Substitutions in a nanobody against a DUF6894 protein

The target is a DUF6894 domain-containing protein from Alphaproteobacteria, possibly a single domain of a longer chain.

Target sequence: MDRFYFDINDGERLTRDEVGNLCQSRKAMRDAAIKVLPDIARDELPDGDRRDFTVKVRDEGGHYLFQATLSLAAEWLDHQDE

Starting nanobody: QVQLQESGGGLVQPGGSLTLSCAASGYTGDPFFSGWFRQAPGKENEGVAAINTDDGDTTYADSVKGRFTISRDNAKDTVYLRMNSLKPEDTAIYYCASGYFDRSRGTLIQYWGQGTQVTVSS

The two are predicted to dock like this:
């Protein structure tokens, strides 16, 4: 098992992970990074018509290994503003 | 406030079996990670077994492969460690750990139980 650090960007703030989490495999690390994105979106939406939620994962040496992004793009189709 | 409580530890003879349980409460959803760790006297924590809660894939330390089995009961939020063919070197405090997204901090946090003693001796 290895320790990975999950830096989270919610479109307004970057939260750098200073504690880290133990993961049993690269697949488990990938799955954790992706799974957290819906949780962030649930807390932040419906605020904003364009939102990007990103998780970047790095090892203990500081090397980034994985990144996942969940994006929202919303628009009115009848040309009446917000 | 996730709380994890281990149970099932005790004294057992070499070659014996035990099953440890870890019940979670105070939850915010399913964990991203569930696993068992152990600390023998004078040694660092070592990972023993882990389960991916999404697909059920398991990982074991080489020292326990073929002897230990991790499983999870999703309906009860409980993780098990079945330990067979126990050896004196398996003597340790066993901890469960589960990883959750902490909304207030905006980060992934691993929570730990208080531990349960397993002693293997004649």
């Amino acid at each position: 098992m290895d320790r990975f650090y999950f830096d989270i960007n919610d479109g307004e703030r970057l939260t750098r992970d200073e504690v880290g989490n133990l993961c049993q495999s690269r697949k488990a690390m990938r799955d954790a990074a992706i799974k957290v994105l819906p949780d962030i979106a649930r807390d932040e939406l419906p605020d904003g018509d364009r939102r990007d939620f990103t998780v970047k994962v790095r090892d203990e040496g500081g090397h980034y290994l994985f990144q996942a992004t969940l994006s929202l793009a919303a628009e009115w189709l009848d040309h009446q503003d917000e | 406030q996730v709380q994890l409580q281990e149970s099932g530890g005790g004294l057992v003879q070499p070659g014996g079996s035990l099953t440890l349980s870890c019940a979670a409460s105070g939850y915010t959803g399913d964990p991203f990670f569930s696993g068992w760790f152990r600390q023998a006297p004078g040694k660092e924590n070592e990972g023993v077994a882990a389960i991916n809660t999404d697909d059920g894939d398991t990982t074991y330390a080489d020292s326990v492969k073929g002897r230990f089995t991790i499983s999870r009961d999703n309906a009860k939020d409980t993780v098990y460690l079945r330990m067979n063919s126990l050896k004196p070197e398996d003597t340790a405090i066993y901890y469960c750990a589960s990883g959750y997204f902490d909304r207030s901090r905006g980060t992934l946090i691993q929570y730990w139980g208080q531990g349960t003693q397993v002693t293997v001796s004649s």

The site combines a helical face, running from Ala28 to Glu44, with strand residues such as Phe6, Ile8, Asn21 and Leu22 and neighbouring loops. Nanobody residues are numbered sequentially, without an antibody numbering scheme. All structures and binding outcomes here are computational estimates, and none has been measured. Each candidate is made from the baseline, the best design so far, and compared with it.

Candidate 1. The CDR3 substitution p.Gln110Trp is predicted to weaken binding greatly. The nanobody's Gln110 lies against target Asn21 and Leu22, with a main-chain hydrogen bond to Asn21 and a side-chain bond to the backbone of Leu22. Tryptophan probably cannot reproduce this polar fit, and the variant has no reliable modelled placement. It is dropped.

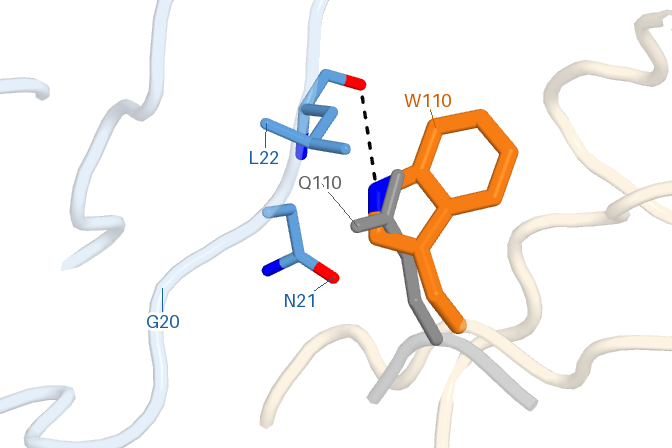
The p.Gln110Trp substitution beside Gly20, Asn21 and Leu22, with the old side chain gray, the new one orange and target residues blue. Here and below, any dashes link polar atoms that lie close in one sampled model; some don't hold up in repeat predictions, and the text doesn't count them.

Candidate 2. With p.Thr53Val in CDR2, predicted binding is essentially unchanged. Threonine only grazes target Lys35, and the similarly sized valine makes no consistent contact, so the hydroxyl appears to contribute little. The baseline stays.

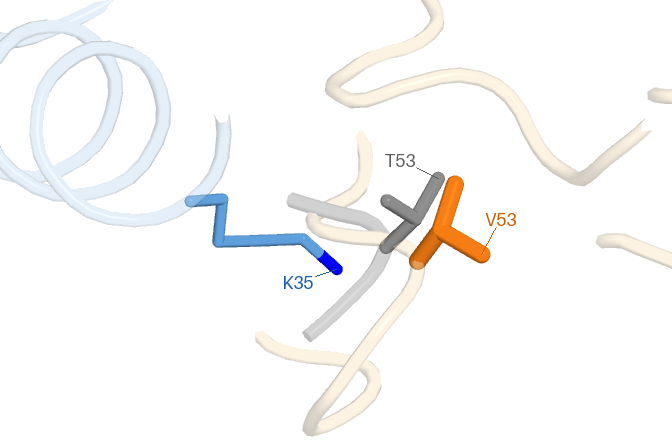
Close-up of p.Thr53Val near target Lys35.

Candidate 3. A nanobody carrying p.Phe32Glu in CDR1 is predicted to bind far worse. Phenylalanine rests on Ala32, Lys35 and Val36 of the target helix, whereas the glutamate variant cannot be positioned with confidence. Replacing a ring with a charge on this largely nonpolar patch is the likely cost. Phe32 stays.

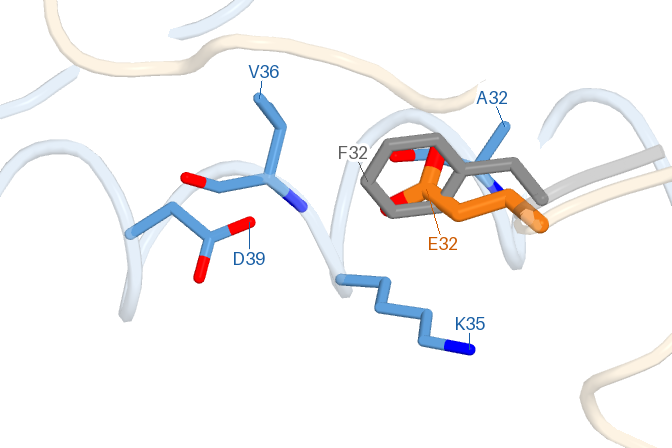
The p.Phe32Glu variant laid onto the earlier design's pose, with target Ala32, Lys35, Val36 and Asp39.

Candidate 4. Introducing p.Arg105Pro into CDR3 is predicted to weaken binding. Arginine merely brushes target Thr15, so its contacts do not explain why the variant's placement becomes uncertain. Proline restricts the backbone and may distort the loop. The substitution is discarded.

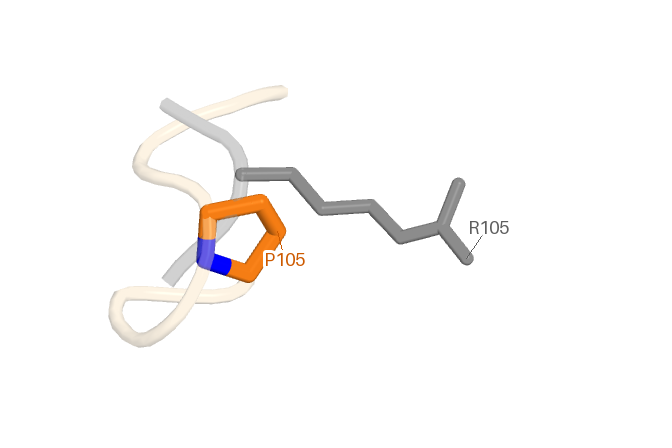
Close-up of p.Arg105Pro, with no target residue near enough to draw.

Candidate 5. The CDR3 substitution p.Gln110Leu is predicted to make binding much worse, leaving no dependable model of the complex. Leucine is close to glutamine in size but lacks the amide that bonds to the backbone of target Leu22. This suggests that bulk alone does not explain the tryptophan result. Gln110 is retained.

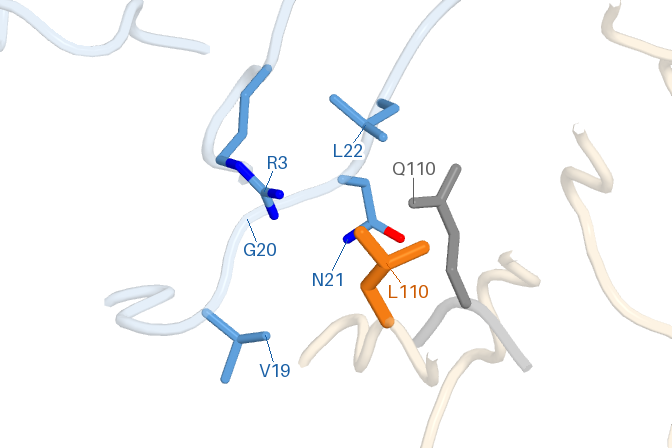
The p.Gln110Leu substitution with target Arg3, Val19, Gly20, Asn21 and Leu22.

Candidate 6. For p.Gly106Trp in CDR3, the prediction is about level with the baseline. Glycine scarcely reaches target Ile8 and Thr15, while tryptophan spreads across Ile8, Arg13, Ile40 and Glu44. There is evidently room for a side chain, but added contact does not guarantee a gain. It is not carried forward.

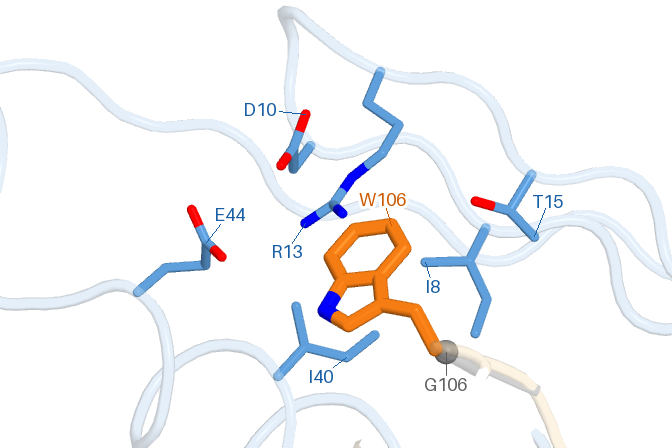
Close-up of p.Gly106Trp among target Ile8, Asp10, Arg13, Thr15, Ile40 and Glu44.

Candidate 7. With p.Phe33Trp in CDR1, the nanobody is predicted to bind worse. Phenylalanine leans on target Gln24. The larger ring may be hard to accommodate, though the variant's placement is too uncertain to show this. Phe33 remains.

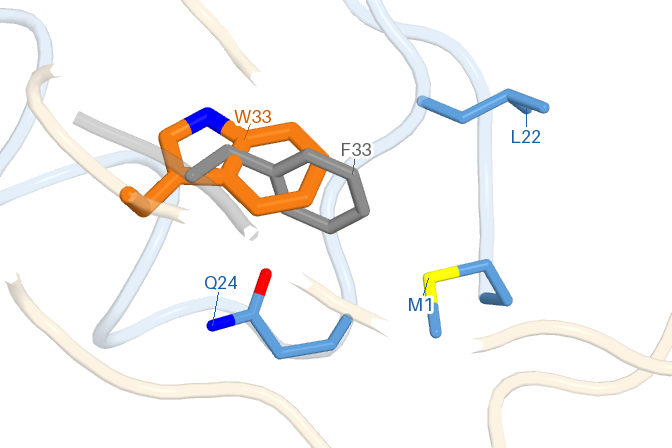
The p.Phe33Trp substitution near target Met1, Leu22 and Gln24.

Candidate 8. The CDR3 substitution p.Gly106Leu is predicted to strengthen binding. Where glycine made only glancing contact, leucine nestles among target Ile8, Asp10, Arg13, Thr15 and Ile40, plausibly covering the nonpolar isoleucines well. The nanobody's Phe101 also reaches Ile8 and its Ser104 gains a backbone hydrogen bond to Arg13, while its Phe33 and Thr59 leave target Gln24. This becomes the baseline.

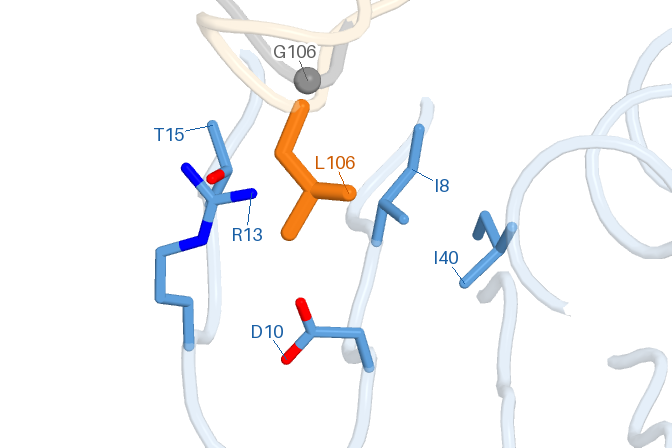
Close-up of p.Gly106Leu with target Ile8, Asp10, Arg13, Thr15 and Ile40.

Candidate 9. At the same position, p.Leu106Tyr leaves predicted binding about where it was. Tyrosine keeps contact with target Asp10 and Ile40 and hydrogen-bonds to Glu44, but gives up Ile8, Arg13 and Thr15. The nanobody's Ser104 also loses its bond to Arg13. Gains and losses seem to cancel, and Leu106 stays.

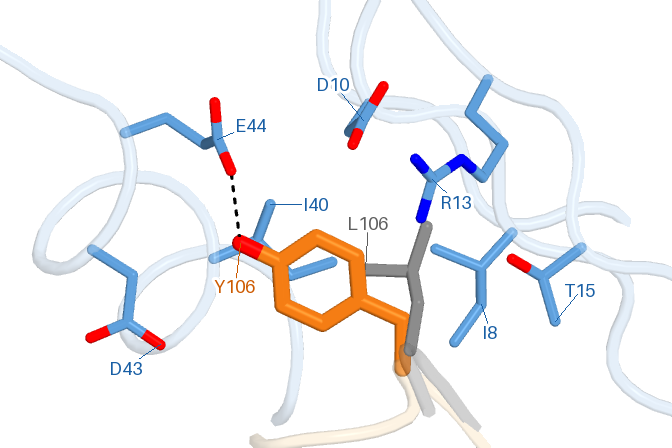
The p.Leu106Tyr substitution among target Ile8, Asp10, Arg13, Thr15, Ile40, Asp43 and Glu44.

Candidate 10. Making p.Gln110Val in CDR3 is predicted to weaken binding. Valine still touches target Asn21, but glutamine's hydrogen bonds and its contact with Leu22 disappear. Together with tryptophan and leucine, this points to a need for the polar amide. The baseline is unchanged.

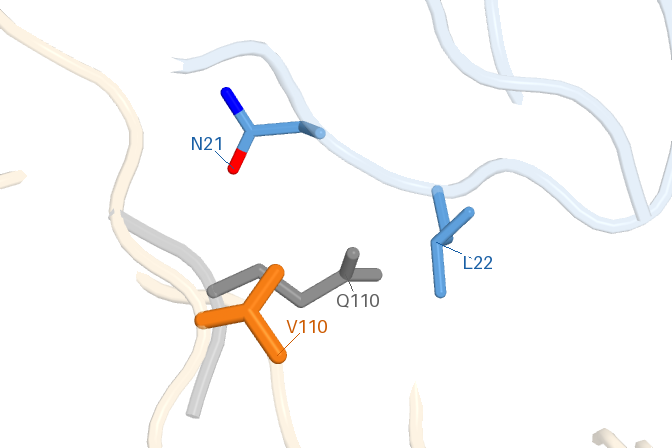
Close-up of p.Gln110Val beside target Asn21 and Leu22.

Candidate 11. The CDR3 substitution p.Ile109Val makes no appreciable difference to predicted binding. Both side chains only skim target Asn21, so trimming a methyl group probably removes little from the interface. Ile109 is kept.

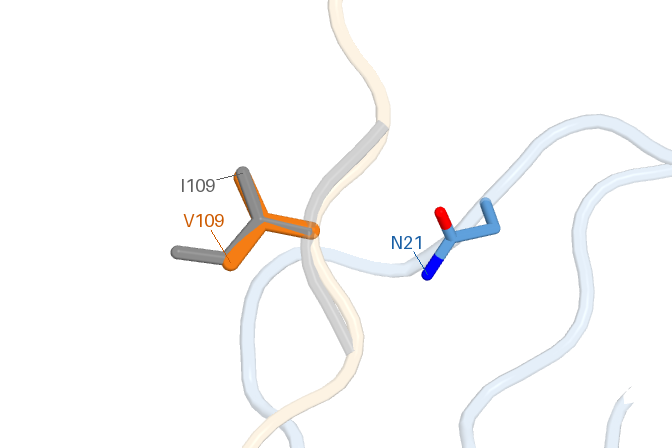
The p.Ile109Val substitution near target Asn21.

Candidate 12. A nanobody with p.Leu108Phe in CDR3 is predicted to bind about as well as the baseline. Phenylalanine preserves leucine's contact with target Phe6 and backbone hydrogen bond to Asn21, and extends to Ala32 and Val36. Losses elsewhere may offset this, including the salt bridge from nanobody Arg103 to target Asp39. Leu108 stays.

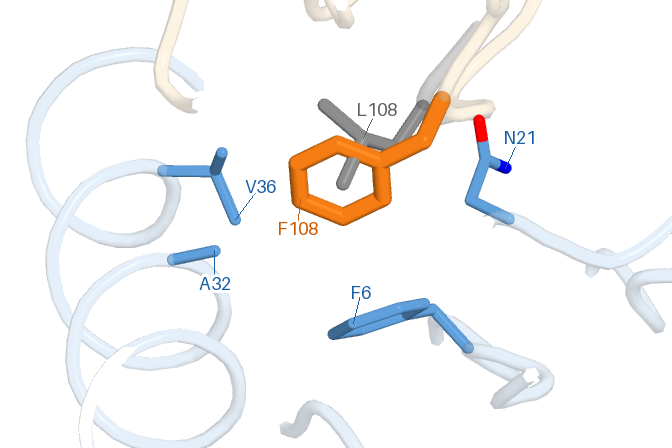
Close-up of p.Leu108Phe with target Phe6, Asn21, Ala32 and Val36.

Candidate 13. With p.Asp57Gly in CDR2, the nanobody is predicted to bind better. Aspartate forms a salt bridge with target Lys27 but also sits near the negatively charged Asp31, while glycine has no lasting contact. Relief of that repulsion, or a more flexible loop, may outweigh the lost bridge. This is the new baseline.

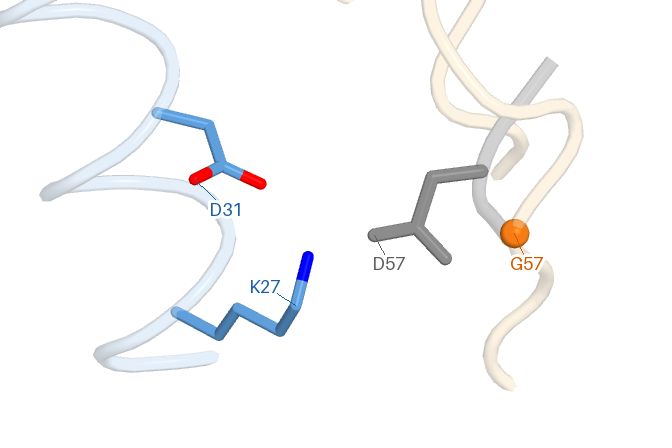
The p.Asp57Gly substitution near target Lys27 and Asp31.

Candidate 14. In CDR1, p.Phe32Tyr is predicted to strengthen binding. The baseline's phenylalanine contacts target Ala32, whereas tyrosine covers Ala32, Lys35 and Val36 and hydrogen-bonds to Asp39. Unlike glutamate, it keeps the ring while adding a donor, which likely suits a nonpolar patch with an acidic edge. Framework Trp36 and Phe37 also gain contacts with target Gln24. The substitution joins the baseline.

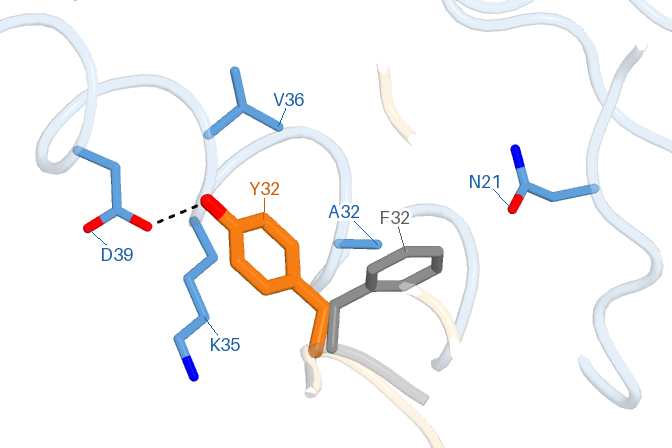
Close-up of p.Phe32Tyr with target Asn21, Ala32, Lys35, Val36 and Asp39.

Candidate 15. Combining p.Asn52Asp in CDR2 with p.Gly99Ile in CDR3 is predicted to give better binding. Position 52 trades a hydrogen bond to target Asp31 for a salt bridge with Lys35, although its new charge lies near Asp31. Isoleucine settles against target Asn21, which glycine hardly reached. The nanobody's Phe33 shifts from Asn21 toward Ala28, Asp31 and Lys35. Neither substitution is tested alone, so neither can take the credit, and both are carried forward.

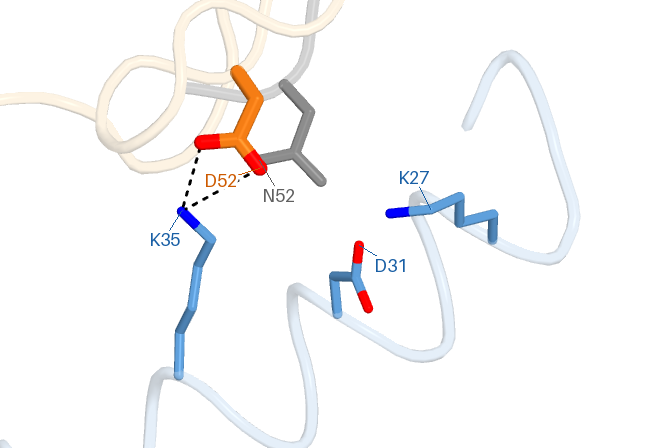
The p.Asn52Asp substitution near target Lys27, Asp31 and Lys35.

Candidate 16. The CDR3 substitution p.Arg103Met is predicted to leave binding much the same. Arginine forms salt bridges with target Asp10, Asp43 and Glu44, but lies near the positive Arg13. Methionine instead lies along Ile40, Asp43 and Glu44, with a backbone hydrogen bond to Arg13. Closer packing and less repulsion may compensate for the missing bridges. Arg103 is retained.

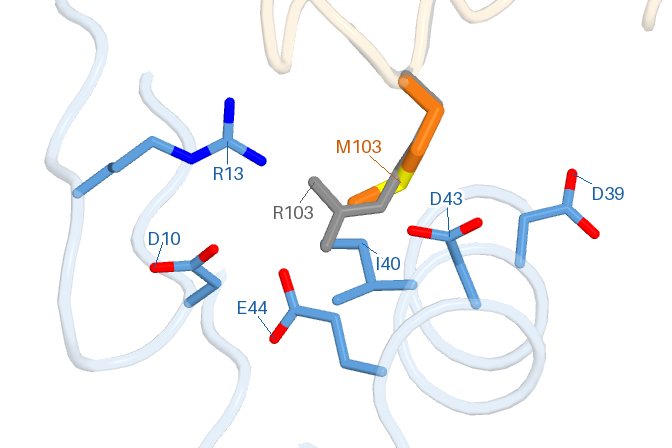
Close-up of p.Arg103Met among target Asp10, Arg13, Asp39, Ile40, Asp43 and Glu44.

The best design overall is candidate 15, which carries p.Phe32Tyr, p.Asn52Asp, p.Asp57Gly, p.Gly99Ile and p.Gly106Leu. It is predicted to bind far better than the starting nanobody, and its interface is modelled with confidence.

Final sequence: QVQLQESGGGLVQPGGSLTLSCAASGYTGDPYFSGWFRQAPGKENEGVAAIDTDDGGTTYADSVKGRFTISRDNAKDTVYLRMNSLKPEDTAIYYCASIYFDRSRLTLIQYWGQGTQVTVSS

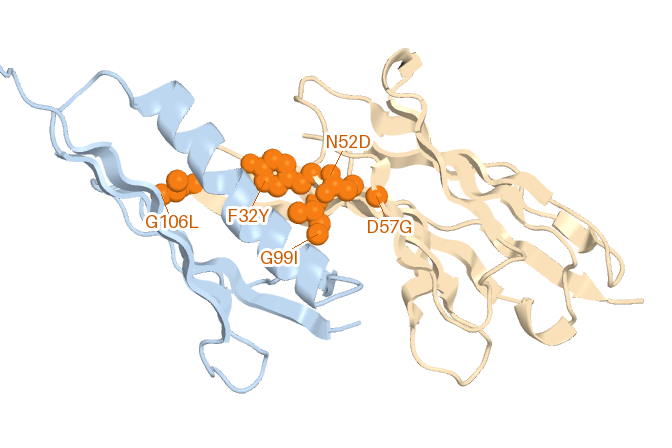
The whole final complex, with the target pale blue, the nanobody pale orange and side chains that differ from the start as orange spheres.

Against this target, the predictions favor glutamine at nanobody position 110, hydrogen-bonded along the Asn21 and Leu22 strand. They also favor aromatic rings on the target helix: tyrosine at 32, reaching Asp39, and phenylalanine at 33. Nanobody Phe101, Leu106 and Leu108 cover the nonpolar surface formed by target Phe6, Ile8, Val36 and Ile40. Leucine at 106 is preferred to glycine, with tyrosine comparable, and 108 accepts phenylalanine.

Around that core, the predictions favor glycine over aspartate at nanobody position 57, and support Asp52, facing target Lys35, together with Ile99, facing target Asn21. Position 103 accepts arginine or methionine beside the target's acidic patch. The changes to avoid, as modelled, are hydrophobic replacements at 110, glutamate at 32, tryptophan at 33 and proline at 105.